A binder for this site had to cover exposed aliphatic and aromatic side chains while also accommodating the acidic and basic groups scattered among them. Burying a hydrophobic surface is generally favorable, but burying a charge without a partner is costly. The target was a hemerythrin HHE cation binding domain-containing protein from Paenibacillus, and the binder was a 63-residue minibinder with three helices. All structures and outcomes described here were computed, and none came from an assay.

Target sequence: MKQSTPPHMERTGEAHVTELSAAMDRLREEHEMLAGLLEEMEEQAMKVGQAENRAQAWGRLQHLRLWTIGVMQELDAHSGWEEETLFPFLASYFRLRQEPTMIPSLWMMEKEHAMAEEYVETFMREFHKLRADSPKDEMKKAAALLIQACYILKSHLAKEEQIVFPLAEQVLTDVDYLFA

Starting binder: LSERDRVLFILAYIFREGVKYGLDEKEFRRRIRRAFEMYENGEDEEDVERAIEELEEEVERAR

In silico complex, binder last:
Amino acid sequence: MKQSTPPHMERTGEAHVTELSAAMDRLREEHEMLAGLLEEMEEQAMKVGQAENRAQAWGRLQHLRLWTIGVMQELDAHSGWEEETLFPFLASYFRLRQEPTMIPSLWMMEKEHAMAEEYVETFMREFHKLRADSPKDEMKKAAALLIQACYILKSHLAKEEQIVFPLAEQVLTDVDYLFA
Amino acid sequence: LSERDRVLFILAYIFREGVKYGLDEKEFRRRIRRAFEMYENGEDEEDVERAIEELEEEVERAR
Repeated sequence: MKQSTPPHMERTGEAHVTELSAAMDRLREEHEMLAGLLEEMEEQAMKVGQAENRAQAWGRLQHLRLWTIGVMQELDAHSGWEEETLFPFLASYFRLRQEPTMIPSLWMMEKEHAMAEEYVETFMREFHKLRADSPKDEMKKAAALLIQACYILKSHLAKEEQIVFPLAEQVLTDVDYLFA
Repeated sequence: LSERDRVLFILAYIFREGVKYGLDEKEFRRRIRRAFEMYENGEDEEDVERAIEELEEEVERAR
């Protein structure tokens, strides 16, 4: 059904809310949640190598595996929306403004996500080879793969906050300017 | 992102560019917002596209 009321006629607190504006609020909340999950994942990975004995290391490694599965599920959902919807929109919008310098950064962030996934997949393969009586040093080496994934993913989230979020805010500012 | 948002963002871009290249801000804002009203009122898609193209062309002439 067609809207009959001009967008400007109602100047309530929601008059300028777009799907992009709501999505940015959601992305910020997801970043806080993901940062906490990654910090815990890194902490658990480091504790595998700090175990006093093989049995303790094995228990920590098993817990870490389950934790990592959950973290990657949340991250994949978050990144999927960004890669399928947000990044293409921003690339198109800023190509229109003849300011395409951000496009290589978006491409790099997609590569970072893929790199982190490769470290996690390698960890899962190495975990499959390990047993409760495997050397503690081999358990530590496997967990170190997840430390690398965490470094990549933390940097990835920080880049989104430093590059992508301000670009999205510029789009929202353009809308605010039109309705000023 | 909705089609409504995409139309809005295109018009916001055209507005910023028009003012950047010296079009009168108050008058151009009114014209851009009228084009968005055409979309919101469900006017024919080709008429809305033509209105947007005319605004784009004016900005290009001002560059």

In the starting model, the binder's N-terminus and first helix lay across target T18, E19, L20, F89 and Y93 and continued over V171, D174 and V175. Binder F9 sat among several of these residues, and binder R16 formed a salt bridge with target D174. The first and second helices both met the target's C-terminal stretch, Y177 to F179. Each step made one mutation in the template, meaning the best design up to that point, and was compared with it.

The first step, E25->P in the binder's second helix, was predicted to hurt binding. The glutamate had rested against target Y177 and hydrogen-bonded to it, whereas proline kept no lasting contact with the target. Proline has no polar side-chain group and little reach, so the missing link to the tyrosine was the likely cost. The starting design remained the template.

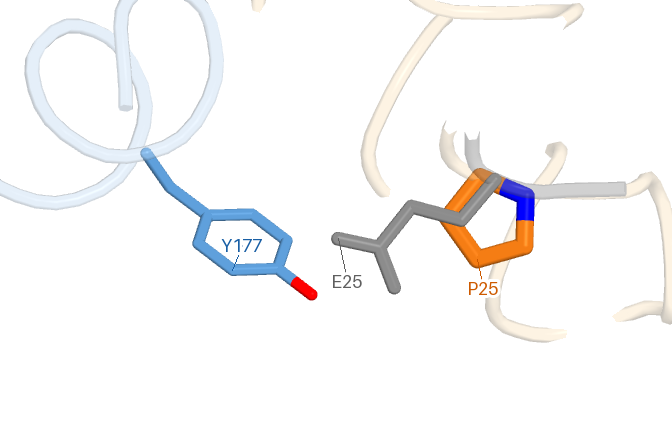
Close-up of E25->P with target Y177, showing the old side chain in gray, the new one in orange and the target in blue. Here and below, any dashes link polar atoms that lie close in one sampled model; some don't hold up in repeat predictions, and the text doesn't count them.

For E37->L, further along the same helix, the predicted affinity was essentially unaltered. Neither the glutamate nor the leucine held a contact with the target. The added hydrophobic surface apparently had nothing to cover, and the mutation was not kept.

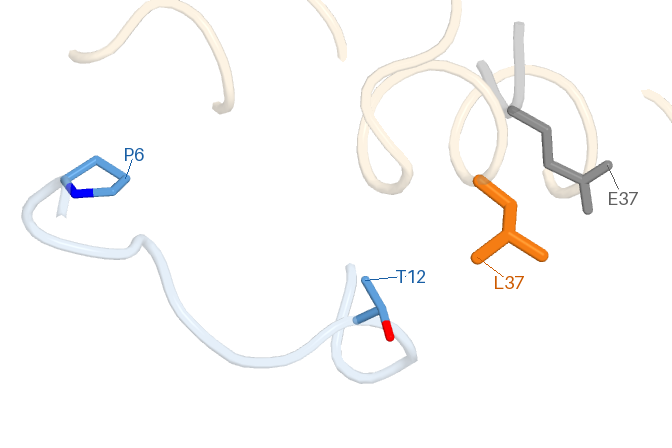
Close-up of E37->L with target P6 and T12.

With F15->I in its first helix, the binder was expected to lose binding strength. Isoleucine still touched target Y177 and L178, as phenylalanine had, but binder L8 lost its contact with target V175. A shorter, beta-branched side chain probably filled this space less well than a flat ring and altered how the helix sat. The template kept F15.

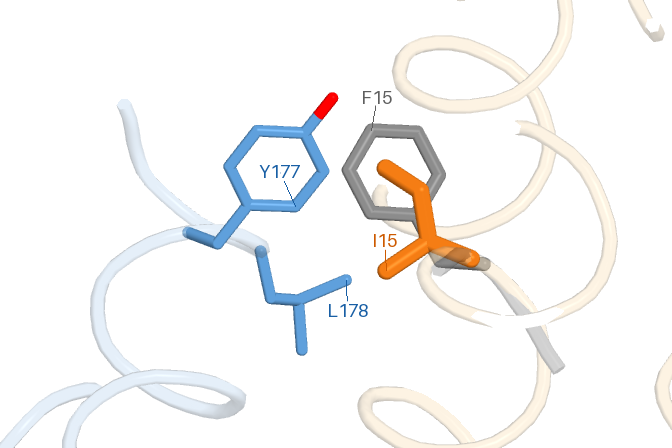
Close-up of F15->I with target Y177 and L178.

The F15->Y variant was compared with the same template, and its predicted binding was much worse. The ring still lay against target Y177 and L178, but binder E25 lost both its hydrogen bond and its packing with Y177, and binder Y13 left target Y93. New contacts from binder S2 and D5 to target E19 and L20, respectively, did not compensate. One added hydroxyl was enough to disturb the neighbors, which together with the isoleucine result suggested a close fit around phenylalanine. Tyrosine was rejected.

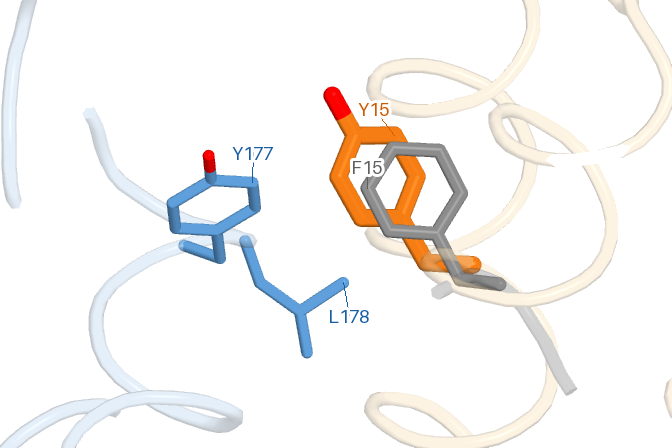
Close-up of F15->Y with target Y177 and L178.

When it came to D5->L, early in the first helix, modelled binding got much worse. The aspartate had touched target T18 and hydrogen-bonded to the backbone of E19, despite lying near that residue's negative charge. Leucine removed the charge pairing and touched target E19 and L20, but it could not make the hydrogen bond, and the binder shifted. Binder L1 gained target T85 and binder R4 gained target H16, while binder F9 lost target T18 and Y93. The backbone bond seemed to help position the helix, and D5 stayed.

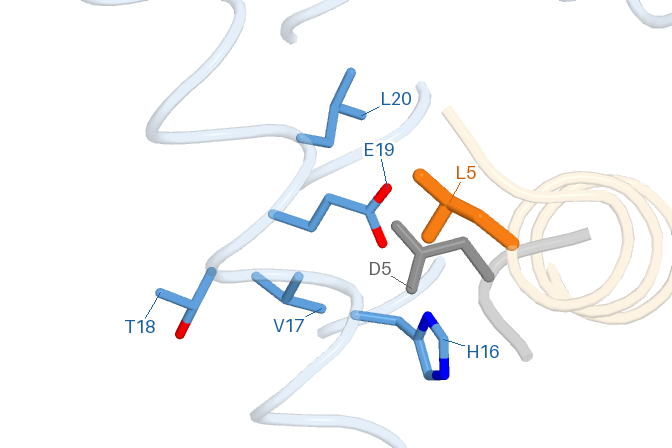
Close-up of D5->L with target H16, V17, T18, E19 and L20.

The L1->F mutation, in the binder's N-terminal loop, was predicted to help binding. Phenylalanine touched the same target residues as leucine had: E19, L20 and F89. The partners alone therefore did not explain the gain, though a larger ring could plausibly cover L20 and the aromatic F89 more fully. This variant became the template, and F1 was carried forward.

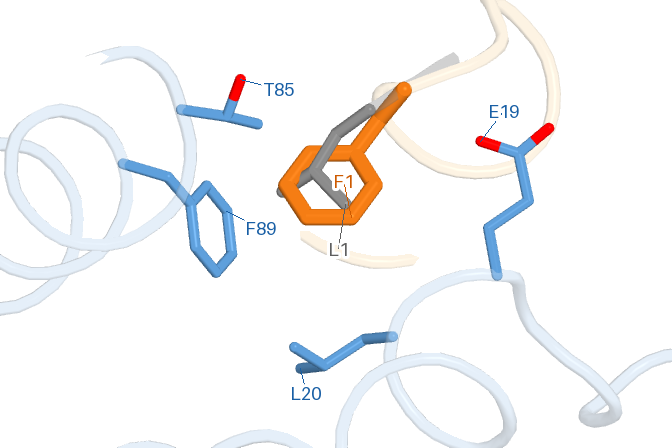
Close-up of L1->F with target E19, L20, T85 and F89.

On the new template, computed affinity was compromised by E25->F. The ring only grazed target Y177, where glutamate had both packed and hydrogen-bonded. Binder R29 also lost its hydrogen bond to the backbone of target L178. An aromatic side chain near a tyrosine did not produce useful stacking here and, like proline, could not replace the polar interaction. It was discarded.

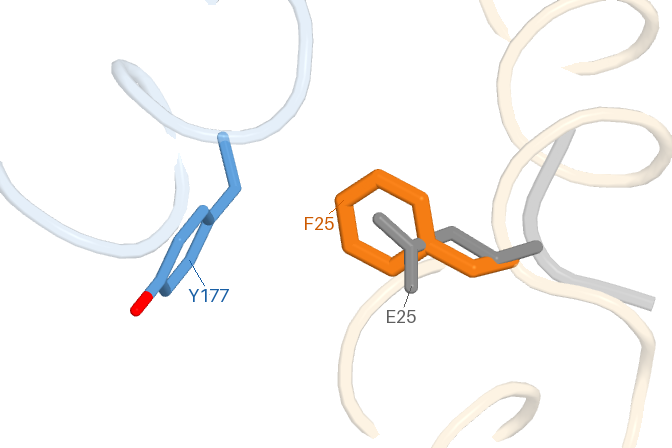
Close-up of E25->F with target Y177.

Giving the binder E25->D resulted in a large predicted loss of binding. Aspartate kept the charge but hardly reached target Y177, and the bond from binder R29 to the backbone of target L178 again disappeared. Binder R16 picked up target F94, which was not enough to offset this. The variants at position 25 together suggested a need for a hydrogen-bonding group at the right distance, with aspartate one methylene too short. Glutamate was retained.

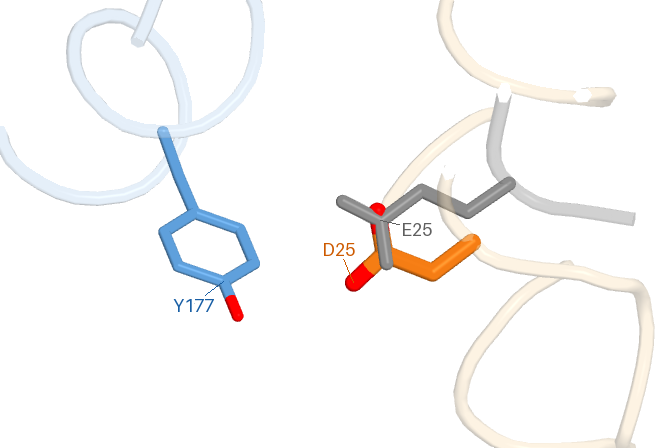
Close-up of E25->D with target Y177.

The R33->K variant, in the second helix, was judged about equivalent to the template in predicted binding. Arginine had lain along target L178 and F179 and hydrogen-bonded to the backbone of F179. Lysine preserved the packing without that bond, so the long aliphatic stem may have mattered more than the group at its tip. With no gain, the template kept R33.

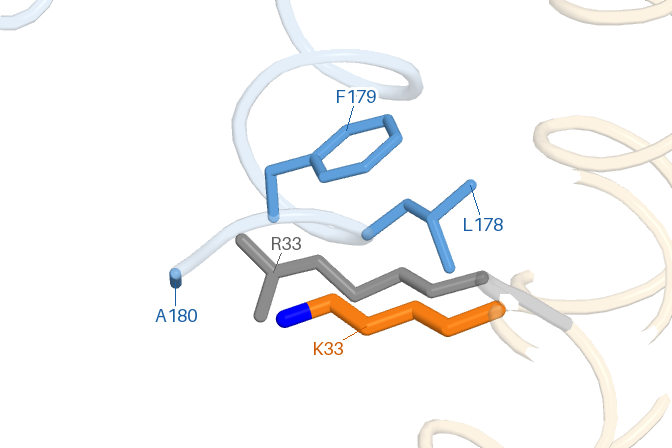
Close-up of R33->K with target L178, F179 and A180.

As for L8->Q in the first helix, binding was predicted to get worse. Leucine had contacted target V175 and F179, and glutamine held only F179. Binder A12 moved off target D174 and V175 and onto Y93, and binder R29 lost its bond to the backbone of target L178. Binder L11 and R29 gained contacts with target F179 and Y177, respectively. A polar amide presumably suited this hydrophobic patch poorly and loosened the surrounding fit, so L8 remained.

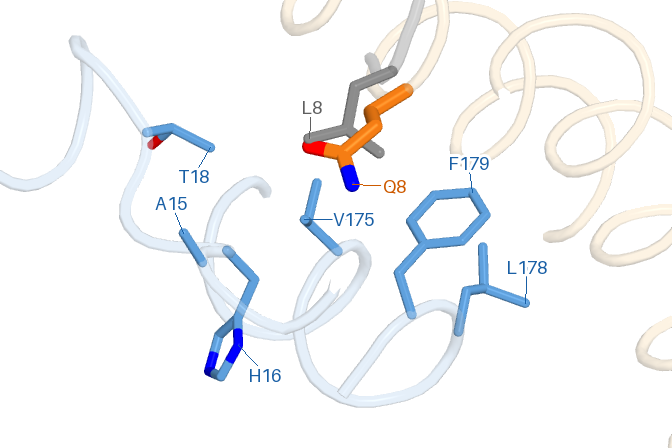
Close-up of L8->Q with target A15, H16, T18, V175, L178 and F179.

One turn further on, A12->Q was predicted to hurt binding severely. Alanine's methyl group had sat against target D174 and V175. With glutamine, the binder could not be placed reliably on the target, so no new contacts could be described. The simplest reading was that the helix approached too closely here to admit a long polar side chain. The mutation was dropped.

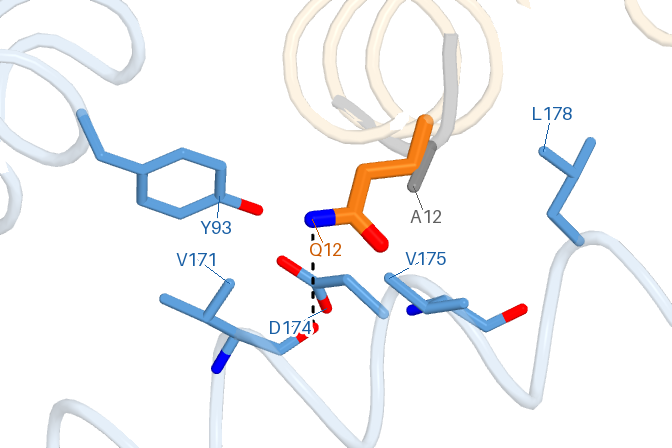
Close-up of A12->Q with target Y93, V171, D174, V175 and L178.

Predicted affinity improved with Y13->R, at the next position in that helix. Arginine kept the tyrosine's contact with target Y93, although it brought a positive charge near target R95. Elsewhere, binder E17 formed a salt bridge with R95, binder R16 gained target F94, and binder R33 hydrogen-bonded to the backbone of target A180. The benefit may have come from these surrounding adjustments, with the flexible arginine allowing a better fit than the rigid ring. This variant, carrying F1 and R13, became the template.

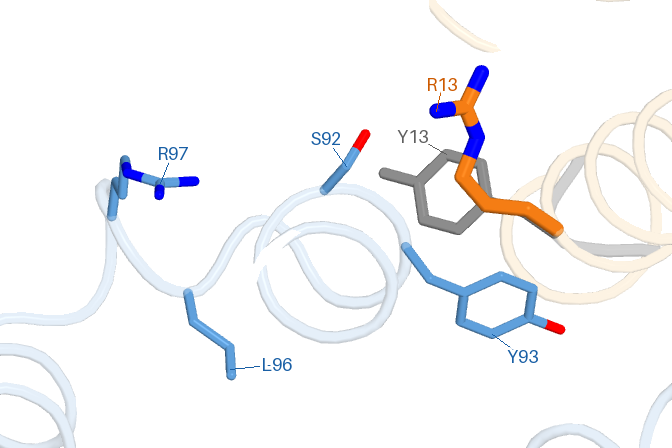
Close-up of Y13->R with target S92, Y93, L96 and R97.

Taking on R4->H, near the start of the first helix, was expected to leave binding about the same. Arginine had only brushed target A15 and V17, and histidine made no persistent contact. There seemed to be little to lose at this edge of the interface, and the template was unchanged.

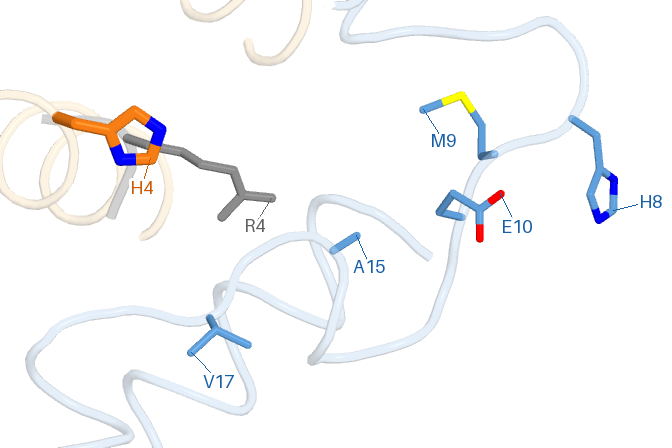
Close-up of R4->H with target H8, M9, E10, A15 and V17.

The E58->A variant, in the third helix, was also judged comparable to the template in computed binding. Neither side chain engaged the target. The nearby binder E60 lost its salt bridge with target R95 without an evident penalty, which suggested that this pairing contributed little. The mutation was not carried forward.

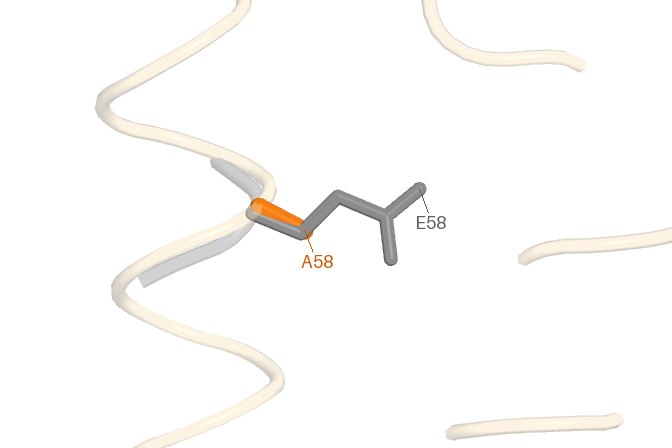
Close-up of E58->A, with no target residue close enough to be drawn.

Back in the first helix, modelled binding got worse with D5->Y. Tyrosine touched target E19 but gave up the aspartate's contact with T18 and its hydrogen bond to the E19 backbone. As with leucine, removing the neighboring negative charge apparently did not repay the loss of that bond. The template kept D5.

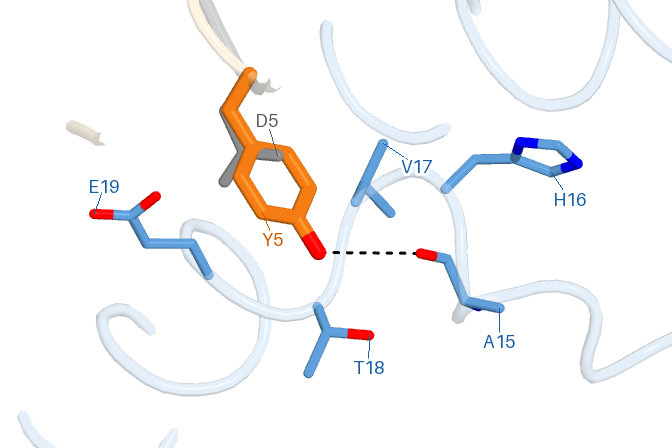
Close-up of D5->Y with target A15, H16, V17, T18 and E19.

The E40->L mutation, in the second helix, was predicted to be neutral for binding. Glutamate had made only glancing contact with target T12, and leucine found no stable partner. As at position 37, a hydrophobic residue outside the main contact area seemed to add nothing, and it was not adopted.

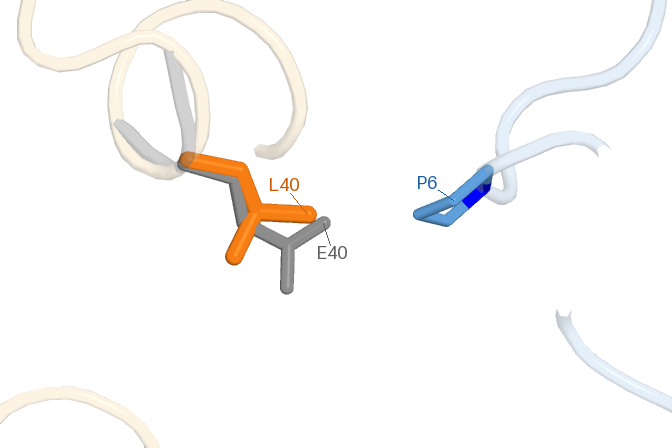
Close-up of E40->L with target P6, with the old binder laid onto the new pose.

The best design overall was the starting binder with L1->F and Y13->R. Its predicted binding was far better than that of the start, and its interface was modelled with confidence.

Final binder: FSERDRVLFILARIFREGVKYGLDEKEFRRRIRRAFEMYENGEDEEDVERAIEELEEEVERAR

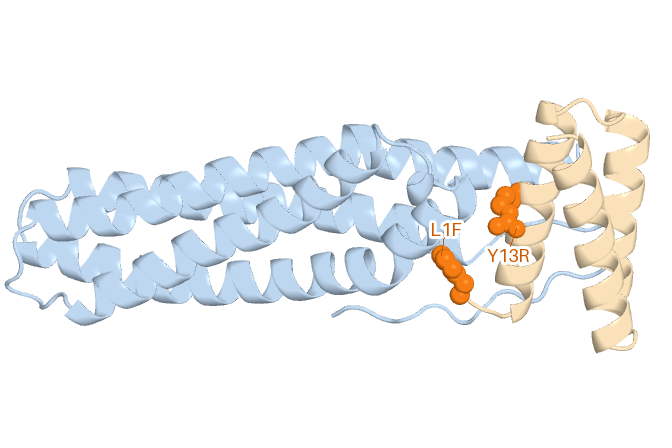
The whole final complex, with the target in pale blue, the binder in pale orange and the side chains that differ from the start as orange spheres.

The predictions favored a hydrophobic face along the binder's N-terminus and first helix. Phenylalanine was preferred to leucine at position 1, against target L20 and F89, and to isoleucine or tyrosine at position 15, against target Y177 and L178. Leucine at position 8 suited target V175 and F179, and the small alanine at position 12 fitted against target D174 and V175. Binder F9, I32 and F36 added hydrophobic contacts in the final model but were never varied.

Around that face, the models favored polar groups with the right reach: aspartate at position 5 for the backbone of target E19, and glutamate at position 25 for target Y177. Arginine was preferred to tyrosine at position 13, beside target Y93, and either arginine or lysine served at position 33. Binder R16 and E17 paired with target D174 and R95, and binder R29 bonded to the target's C-terminal backbone, though none was tested directly. The substitutions tried at positions 4, 37, 40 and 58 made little predicted difference. The predictions argued against adding polar groups at positions 8, 12 and 15, shortening E25, or trading the hydrogen bonds at positions 5 and 25 for hydrophobic bulk.